An aspartate lying among the largely hydrophobic side chains of a helical face was the most distinctive residue of this site. The target was the PTS lactose/cellobiose transporter subunit IIA from Bacillota, and the binder was a 70-residue minibinder with two helices joined by a loop. All structures were computed, and each mutation's effect was judged from the modelled interface rather than measured.

Target sequence: MNEKDAEKAMELIYIAGNAKSIALQAIMLAEGGKIKEAREKYKESKEELHKAHEIQTGLLNREVNGETIEKTILLIHAQDHFMSASTVIELTERFIKIYENK

Starting binder sequence: MSTLEELEALFRMAVRARDATKELVRQLMIRAGLSPGETQEFVDSAAGPFNVAIADLALDIEEQRRREAQ

Here is the predicted structure of the unmutated complex.
């Protein structure tokens, strides 16, 4: 993996982590009864995840046949962060609905 | 670290990431007061993408084992 691709993988980790953090904030707002604010934060989390998704797609198209451990570990680590963020965000609206109906 | 050891380390990392994500989802569901059945459904759904990635790594590991045995 060249240095530019490693930079993108690290950016993916950061952006996915930020998207997940925003989604958790949305869930906490809903828990506090602030449903409209929760839905706005949820929308922000999806927008941030979209940025992460674009980076992941770009990295997958440039996947290296190379055998360096650091490049392989970094890519899988970034993918793990993206999947975690995506999972939480996909469930965020369901959490908001749960709190809305309480 | 050998190529096989590298694949095995990636496999363990993916398993740990899956399990950490499942636990996060479980705790969010408990906090929200969902039933055990609802919790299990969400936890299983959260594992799906990870289980695909883990299965792919398992196939790579098996192929690498065959290569090193020959």
């Amino acid at each position: 993996m060249n240095e530019k691709d490693a930079e993108k993988a690290m950016e993916l980790i950061y952006i996915a982590g930020n998207a997940k953090s925003i989604a958790l904030q949305a869930i906490m707002l809903a828990e506090g009864g602030k449903i409209k604010e929760a839905r706005e934060k949820y929308k922000e989390s999806k927008e941030e995840l979209h940025k992460a998704h674009e980076i992941q797609t770009g990295l997958l198209n440039r996947e290296v046949n190379g055998e360096t451990i650091e490049k392989t570990i970094l890519l899988i680590h970034a993918q793990d962060h993206f999947m975690s963020a995506s999972t939480v965000i996909e469930l965020t609206e369901r959490f908001i609905k749960i709190y809305e109906n309480k | 670290m050998s190529t096989l050891e590298e694949l095995e380390a990636l496999f363990r990392m993916a398993v740990r990431a899956r399990d950490a994500t499942k636990e996060l989802v479980r705790q969010l569901m408990i906090r929200a007061g969902l039933s055990p059945g609802e919790t299990q459904e969400f936890v299983d759904s959260a594992a799906g993408p990870f289980n695909v990635a883990i299965a792919d790594l398992a196939l790579d590991i098996e192929e690498q084992r065959r290569r090193e045995a020959q």

The binder's first helix ran from target I69 and I73, past the aspartate, D80, to target F95 and Y99. Its second helix contributed F42 and F50. Each variant was made from and compared with the reference, the best design up to that point.

A32L, at the end of the first helix, was predicted to bind far more weakly than the starting design. The alanine had rested against target Y99, with a backbone hydrogen bond to target K102. The leucine variant could not be placed reliably, which suggested too little room for a larger side chain.

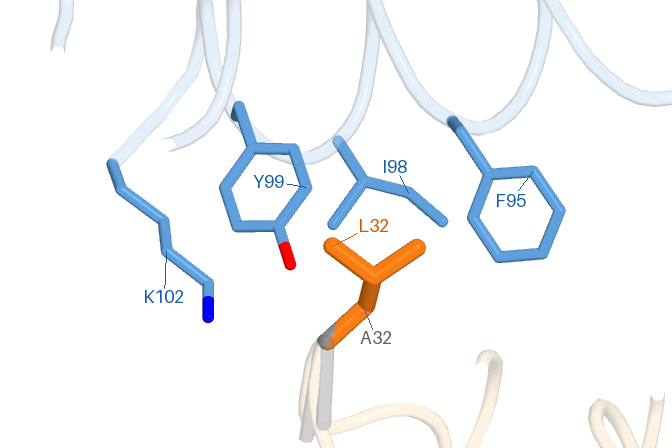
A32L laid onto the reference pose near target F95, I98, Y99 and K102, with the old side chain gray, the new one orange and target residues blue. Dashes in these pictures mark polar contacts in a single prediction; the text follows the consensus of the predictions, so the two can differ.

P49W, in the second helix, improved predicted binding and became the reference. The proline had only grazed target M83, whereas the tryptophan lay against target M83, S86 and E90 and formed a hydrogen bond to E90. The indole's broad surface and NH donor plausibly explained the gain in this background.

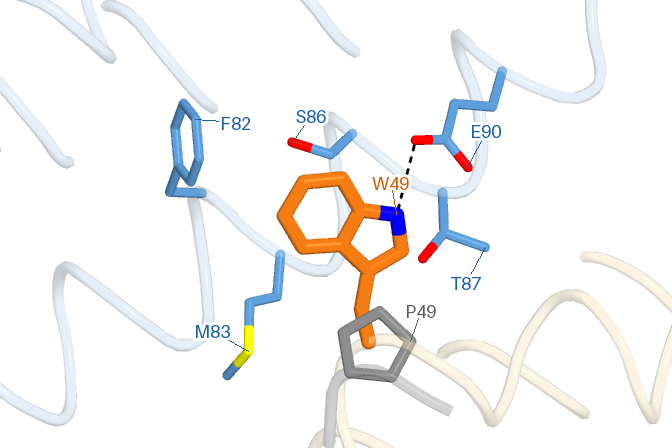
P49W beside target F82, M83, S86, T87 and E90.

L28W and A32M together produced a large predicted loss. In the reference, binder L28 met target L24 and F95, and binder A32, a turn further along, met target Y99. No dependable pose emerged with both enlarged. Crowding was a likely cause, although neither mutation could be blamed individually.

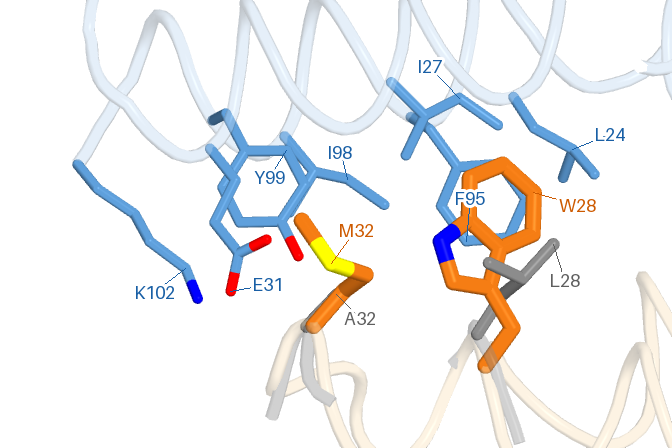
L28W and A32M laid onto the reference pose near target L24, I27, F95 and Y99.

With M13V in the first helix, predicted binding was reduced. Methionine had packed against target I76 and H77, but valine only brushed target I73, H77 and D80. The shorter, branched side chain probably lacked the reach to cover this patch, and valine is also less favorable in a helix.

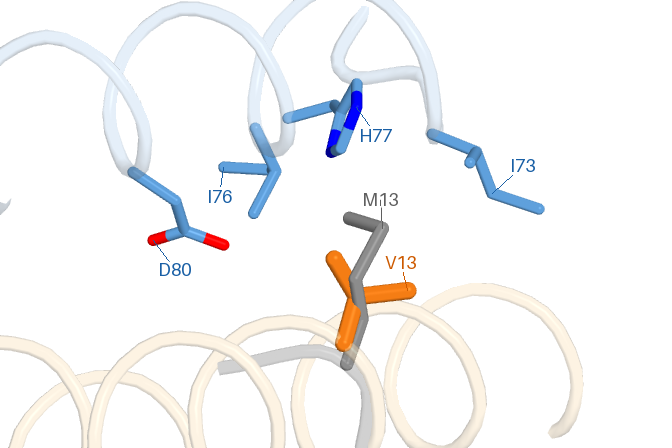
M13V beside target I73, I76, H77 and D80.

The first-helix pair A14G and L24F was predicted to be severely damaging. Binder A14 had lightly touched target D80, and binder L24 had skimmed target K20 and V88. The variant had no trustworthy placement. Glycine may have loosened the helix, or the phenyl ring may have been too bulky, but the two effects could not be separated.

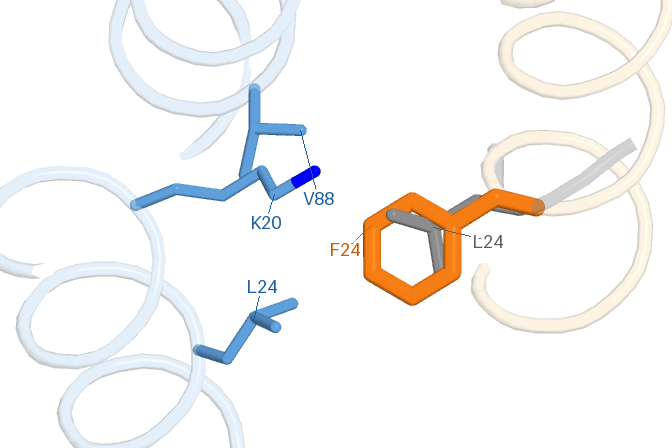
Binder L24F laid onto the reference pose near target K20, L24 and V88.

L28A sharply reduced predicted binding. The leucine had bridged target L24 and F95, and trimming it to a methyl group left the binder's position uncertain. Its nonpolar bulk therefore appeared to fill an important space between those hydrophobic target side chains.

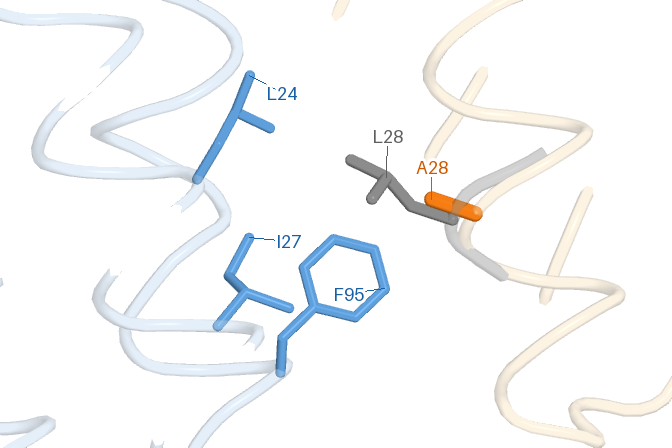
L28A laid onto the reference pose near target L24, I27 and F95.

The F50L variant, altered in the second helix, was predicted to bind much more weakly. The phenyl ring had covered target M83 and S84, and no convincing complex was obtained with leucine. Hydrophobic character alone seemed insufficient here, perhaps because leucine lacks the ring's length and flat face.

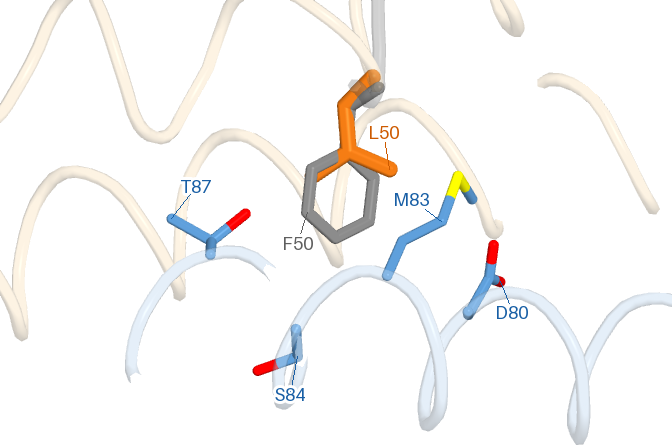
F50L laid onto the reference pose near target D80, M83, S84 and T87.

A46P brought a large predicted loss. The alanine had made only marginal contact with target T87, so lost packing hardly explained the absence of a reliable pose. Proline lacks the backbone NH used in helical hydrogen bonding, and at this position it may have distorted the stretch between binder F42 and F50.

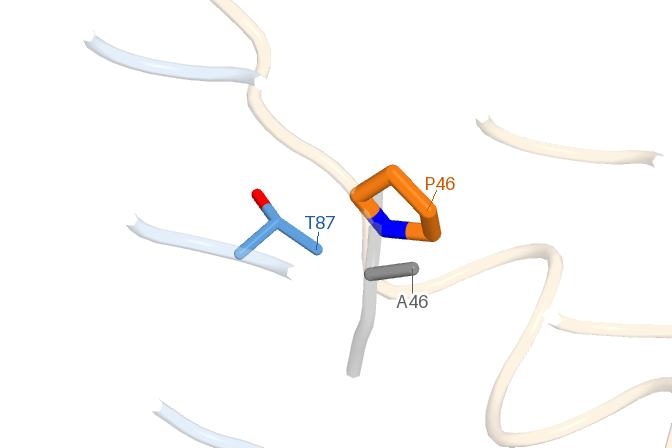
A46P beside target T87.

M13K was predicted to be strongly damaging. Methionine had lain against target I76 and H77, whereas the lysine variant could not be positioned with confidence. Lysine has comparable reach, so the likelier difficulty was the cost of bringing a charged tip onto a partly hydrophobic patch, even with target D80 nearby.

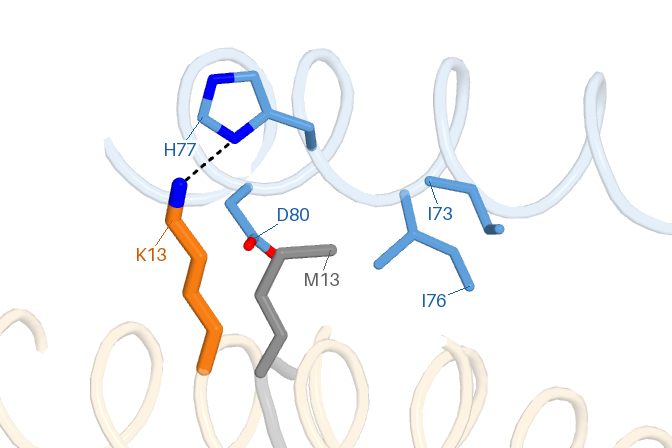
M13K beside target I73, I76, H77 and D80.

Predicted binding fell steeply with F50Y. The mutation added only a hydroxyl to the ring that had packed against target M83 and S84, yet the binding mode became uncertain. The ring's tip may have had neither spare room nor a suitably placed hydrogen-bond partner.

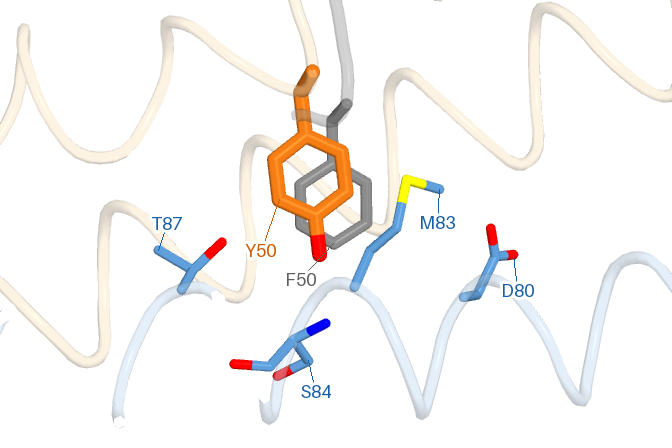
F50Y beside target D80, M83, S84 and T87.

Combining L24A with F50H greatly reduced predicted binding. Binder L24 had been in glancing contact with target K20 and V88, and binder F50 had sat on target M83 and S84. No credible pose replaced that arrangement. The other substitutions at position 50 made the smaller, more polar histidine a reasonable suspect, though L24A could also have contributed.

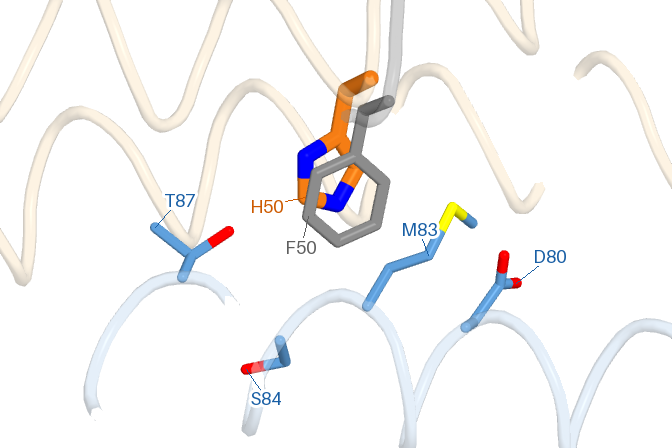
F50H laid onto the reference pose near target D80, M83, S84 and T87.

F42W, early in the second helix, was predicted to bind far more weakly. Phenylalanine had nestled among target L91, R94 and F95, but the tryptophan variant gave no well-defined complex. Since both side chains are aromatic, the size or shape of the indole was the probable obstacle.

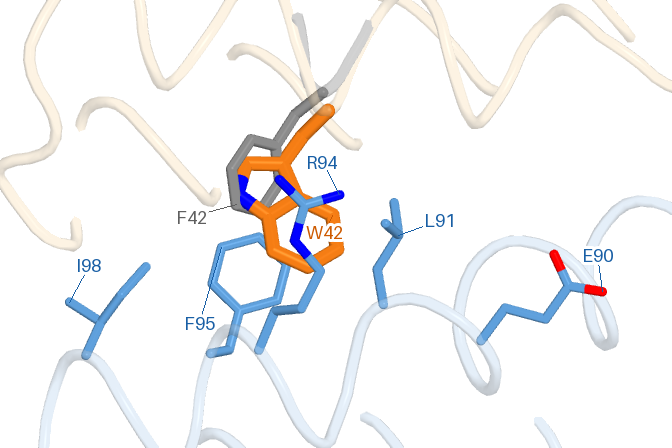
F42W laid onto the reference pose near target E90, L91, R94, F95 and I98.

T21Q with L34I gave a large predicted loss. Binder T21, midway along the first helix, had hydrogen-bonded to target S84 and packed against S84 and T87, while L34 in the binder's loop leaned on target I98. The variant's placement was unresolved. Glutamine may have been too long for that close polar contact, or isoleucine's branching may have disturbed the loop.

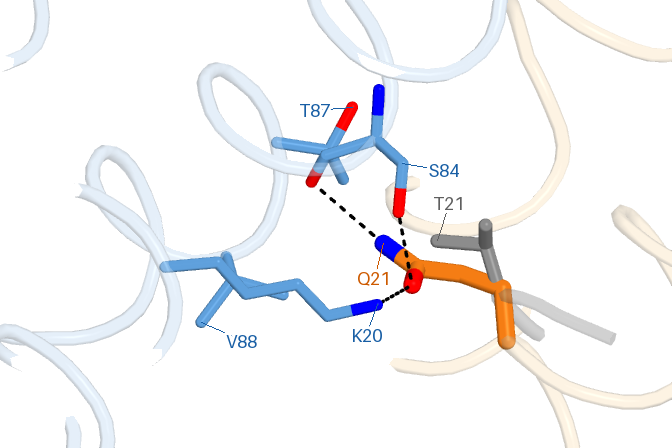
T21Q beside target K20, S84, T87 and V88.

M13Q was predicted to be damaging. Glutamine formed a hydrogen bond to target D80 but gave up methionine's packing on target I76 and H77, and binder T21 also lost its packing against target S84. The new polar contact apparently did not repay the loss of nonpolar coverage.

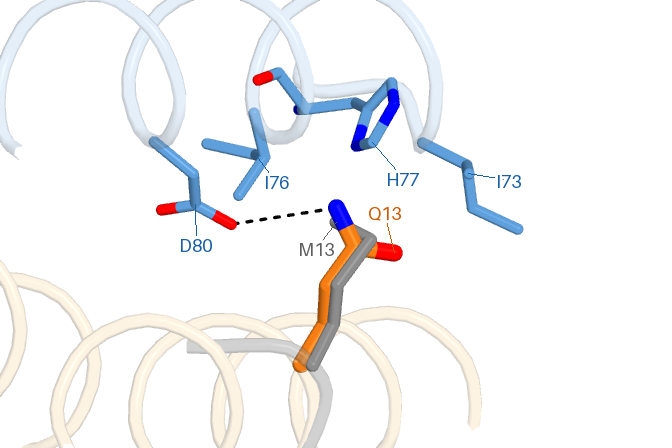
M13Q beside target I73, I76, H77 and D80.

M29S, late in the first helix, was predicted to bind far more tightly and was carried forward. Serine still lay against target F95, as methionine had. Nearby, binder L28 gained packing on target I27 and binder A32 on target F95, although binder M13 lost its packing on target I76. The smaller side chain seemed to let this end of the helix settle closer to the target.

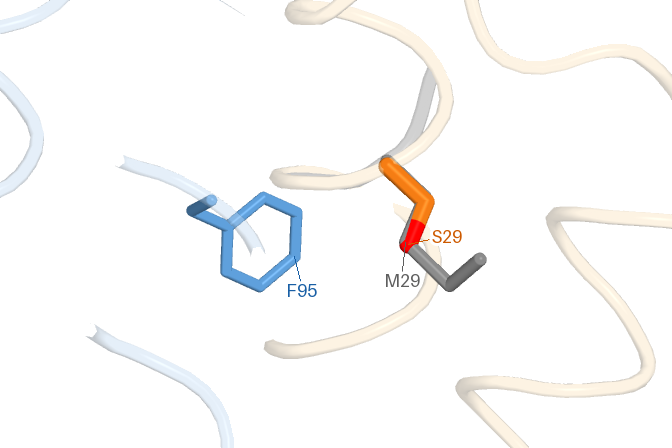
M29S beside target F95.

L34V reduced predicted binding. The loop leucine had packed against target I98, which the shorter valine scarcely reached. A salt bridge present in the reference between binder E41 and target R94 also disappeared, suggesting that the change in the loop was felt in the second helix.

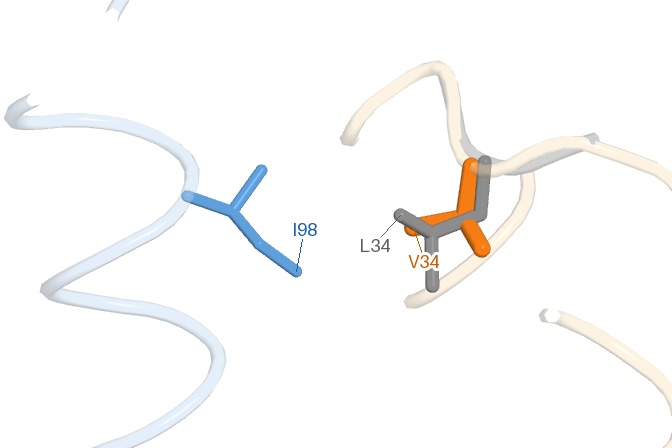
L34V beside target I98.

A14S was predicted to be advantageous and joined the reference. Where alanine had only just reached target D80, serine formed a hydrogen bond to it, and binder M13 regained its packing on target I76. A small hydroxyl at this position appeared to satisfy the aspartate without the sacrifice of packing seen with M13Q.

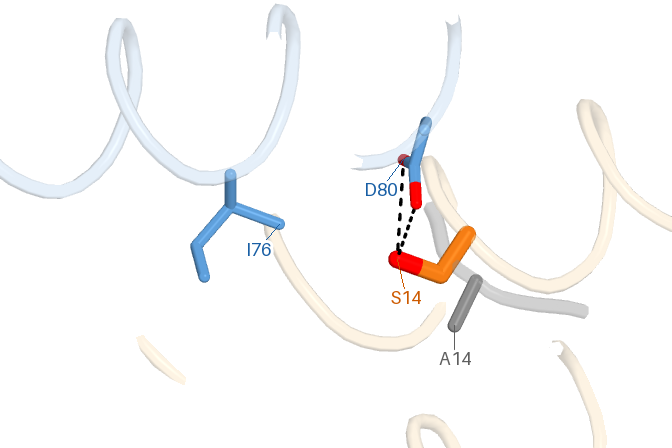
A14S beside target I76 and D80.

T3R and W49P together gave a predicted gain, and both were kept. Near the binder's N terminus, threonine had made no consistent contact, and arginine only brushed target K71. Binder W49 by then packed on target M83 alone, while the restored proline met target M83 and T87, and binder T21 lost its packing on T87. These contacts did not clearly explain the gain, and neither mutation could be credited alone.

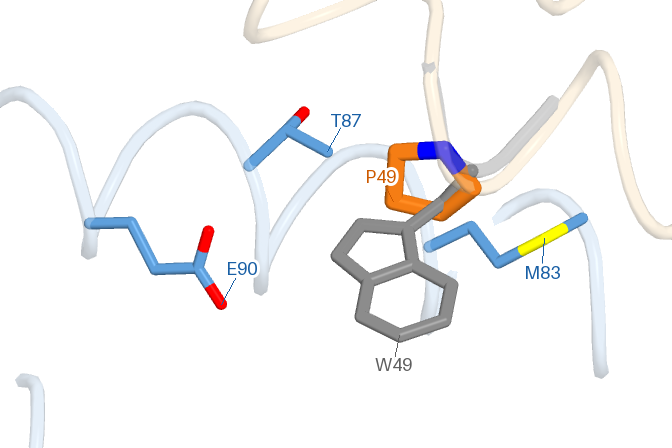
W49P beside target M83, T87 and E90.

The best design overall carried T3R, A14S and M29S, with position 49 back at its original proline. It was predicted to bind far more tightly than the starting design, and its interface was modelled with confidence.

Final binder sequence: MSRLEELEALFRMSVRARDATKELVRQLSIRAGLSPGETQEFVDSAAGPFNVAIADLALDIEEQRRREAQ

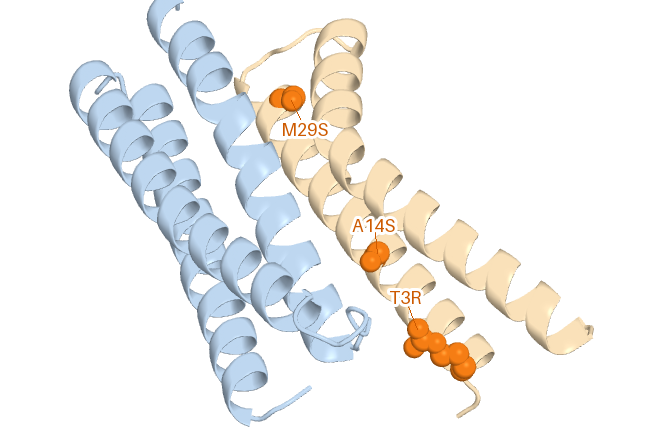
The whole final complex, with the target pale blue, the binder pale orange and the side chains that differ from the start shown as orange spheres.

The predictions favored a closely fitted hydrophobic face. On the binder's first helix, that meant a long, uncharged M13 over target I73, I76 and H77, and L28 against target L24, I27 and F95. In the loop, binder L34 had the reach for target I98. On the second helix, phenylalanine was preferred at both 42, against target L91, R94, F95 and I98, and 50, against target D80, M83 and S84. Small residues were favored at binder 29 and 32, beside target F95 and Y99, while position 49 accommodated either proline or tryptophan.

The favored polar contacts within that face came from short hydroxyl side chains, with binder S14 bonding to target D80 and binder T21 to target S84, although T21 was never changed alone. Salt bridges joined binder R31 to target E31, binder E41 to target R94, and binder D56 and D60 to target K71. Those positions went untested, as did the packing residues L10, A17, V25, A53 and L57 of the binder.

The predictions argued against extra bulk at binder 32 or 42, shorter side chains at 13, 28 or 34, a polar or charged tip at 13, proline at 46, and even conservative replacements of F50. They favored keeping the hydrophobic anchors intact, leaving room around target F95, and offering target D80 a small hydrogen-bond donor.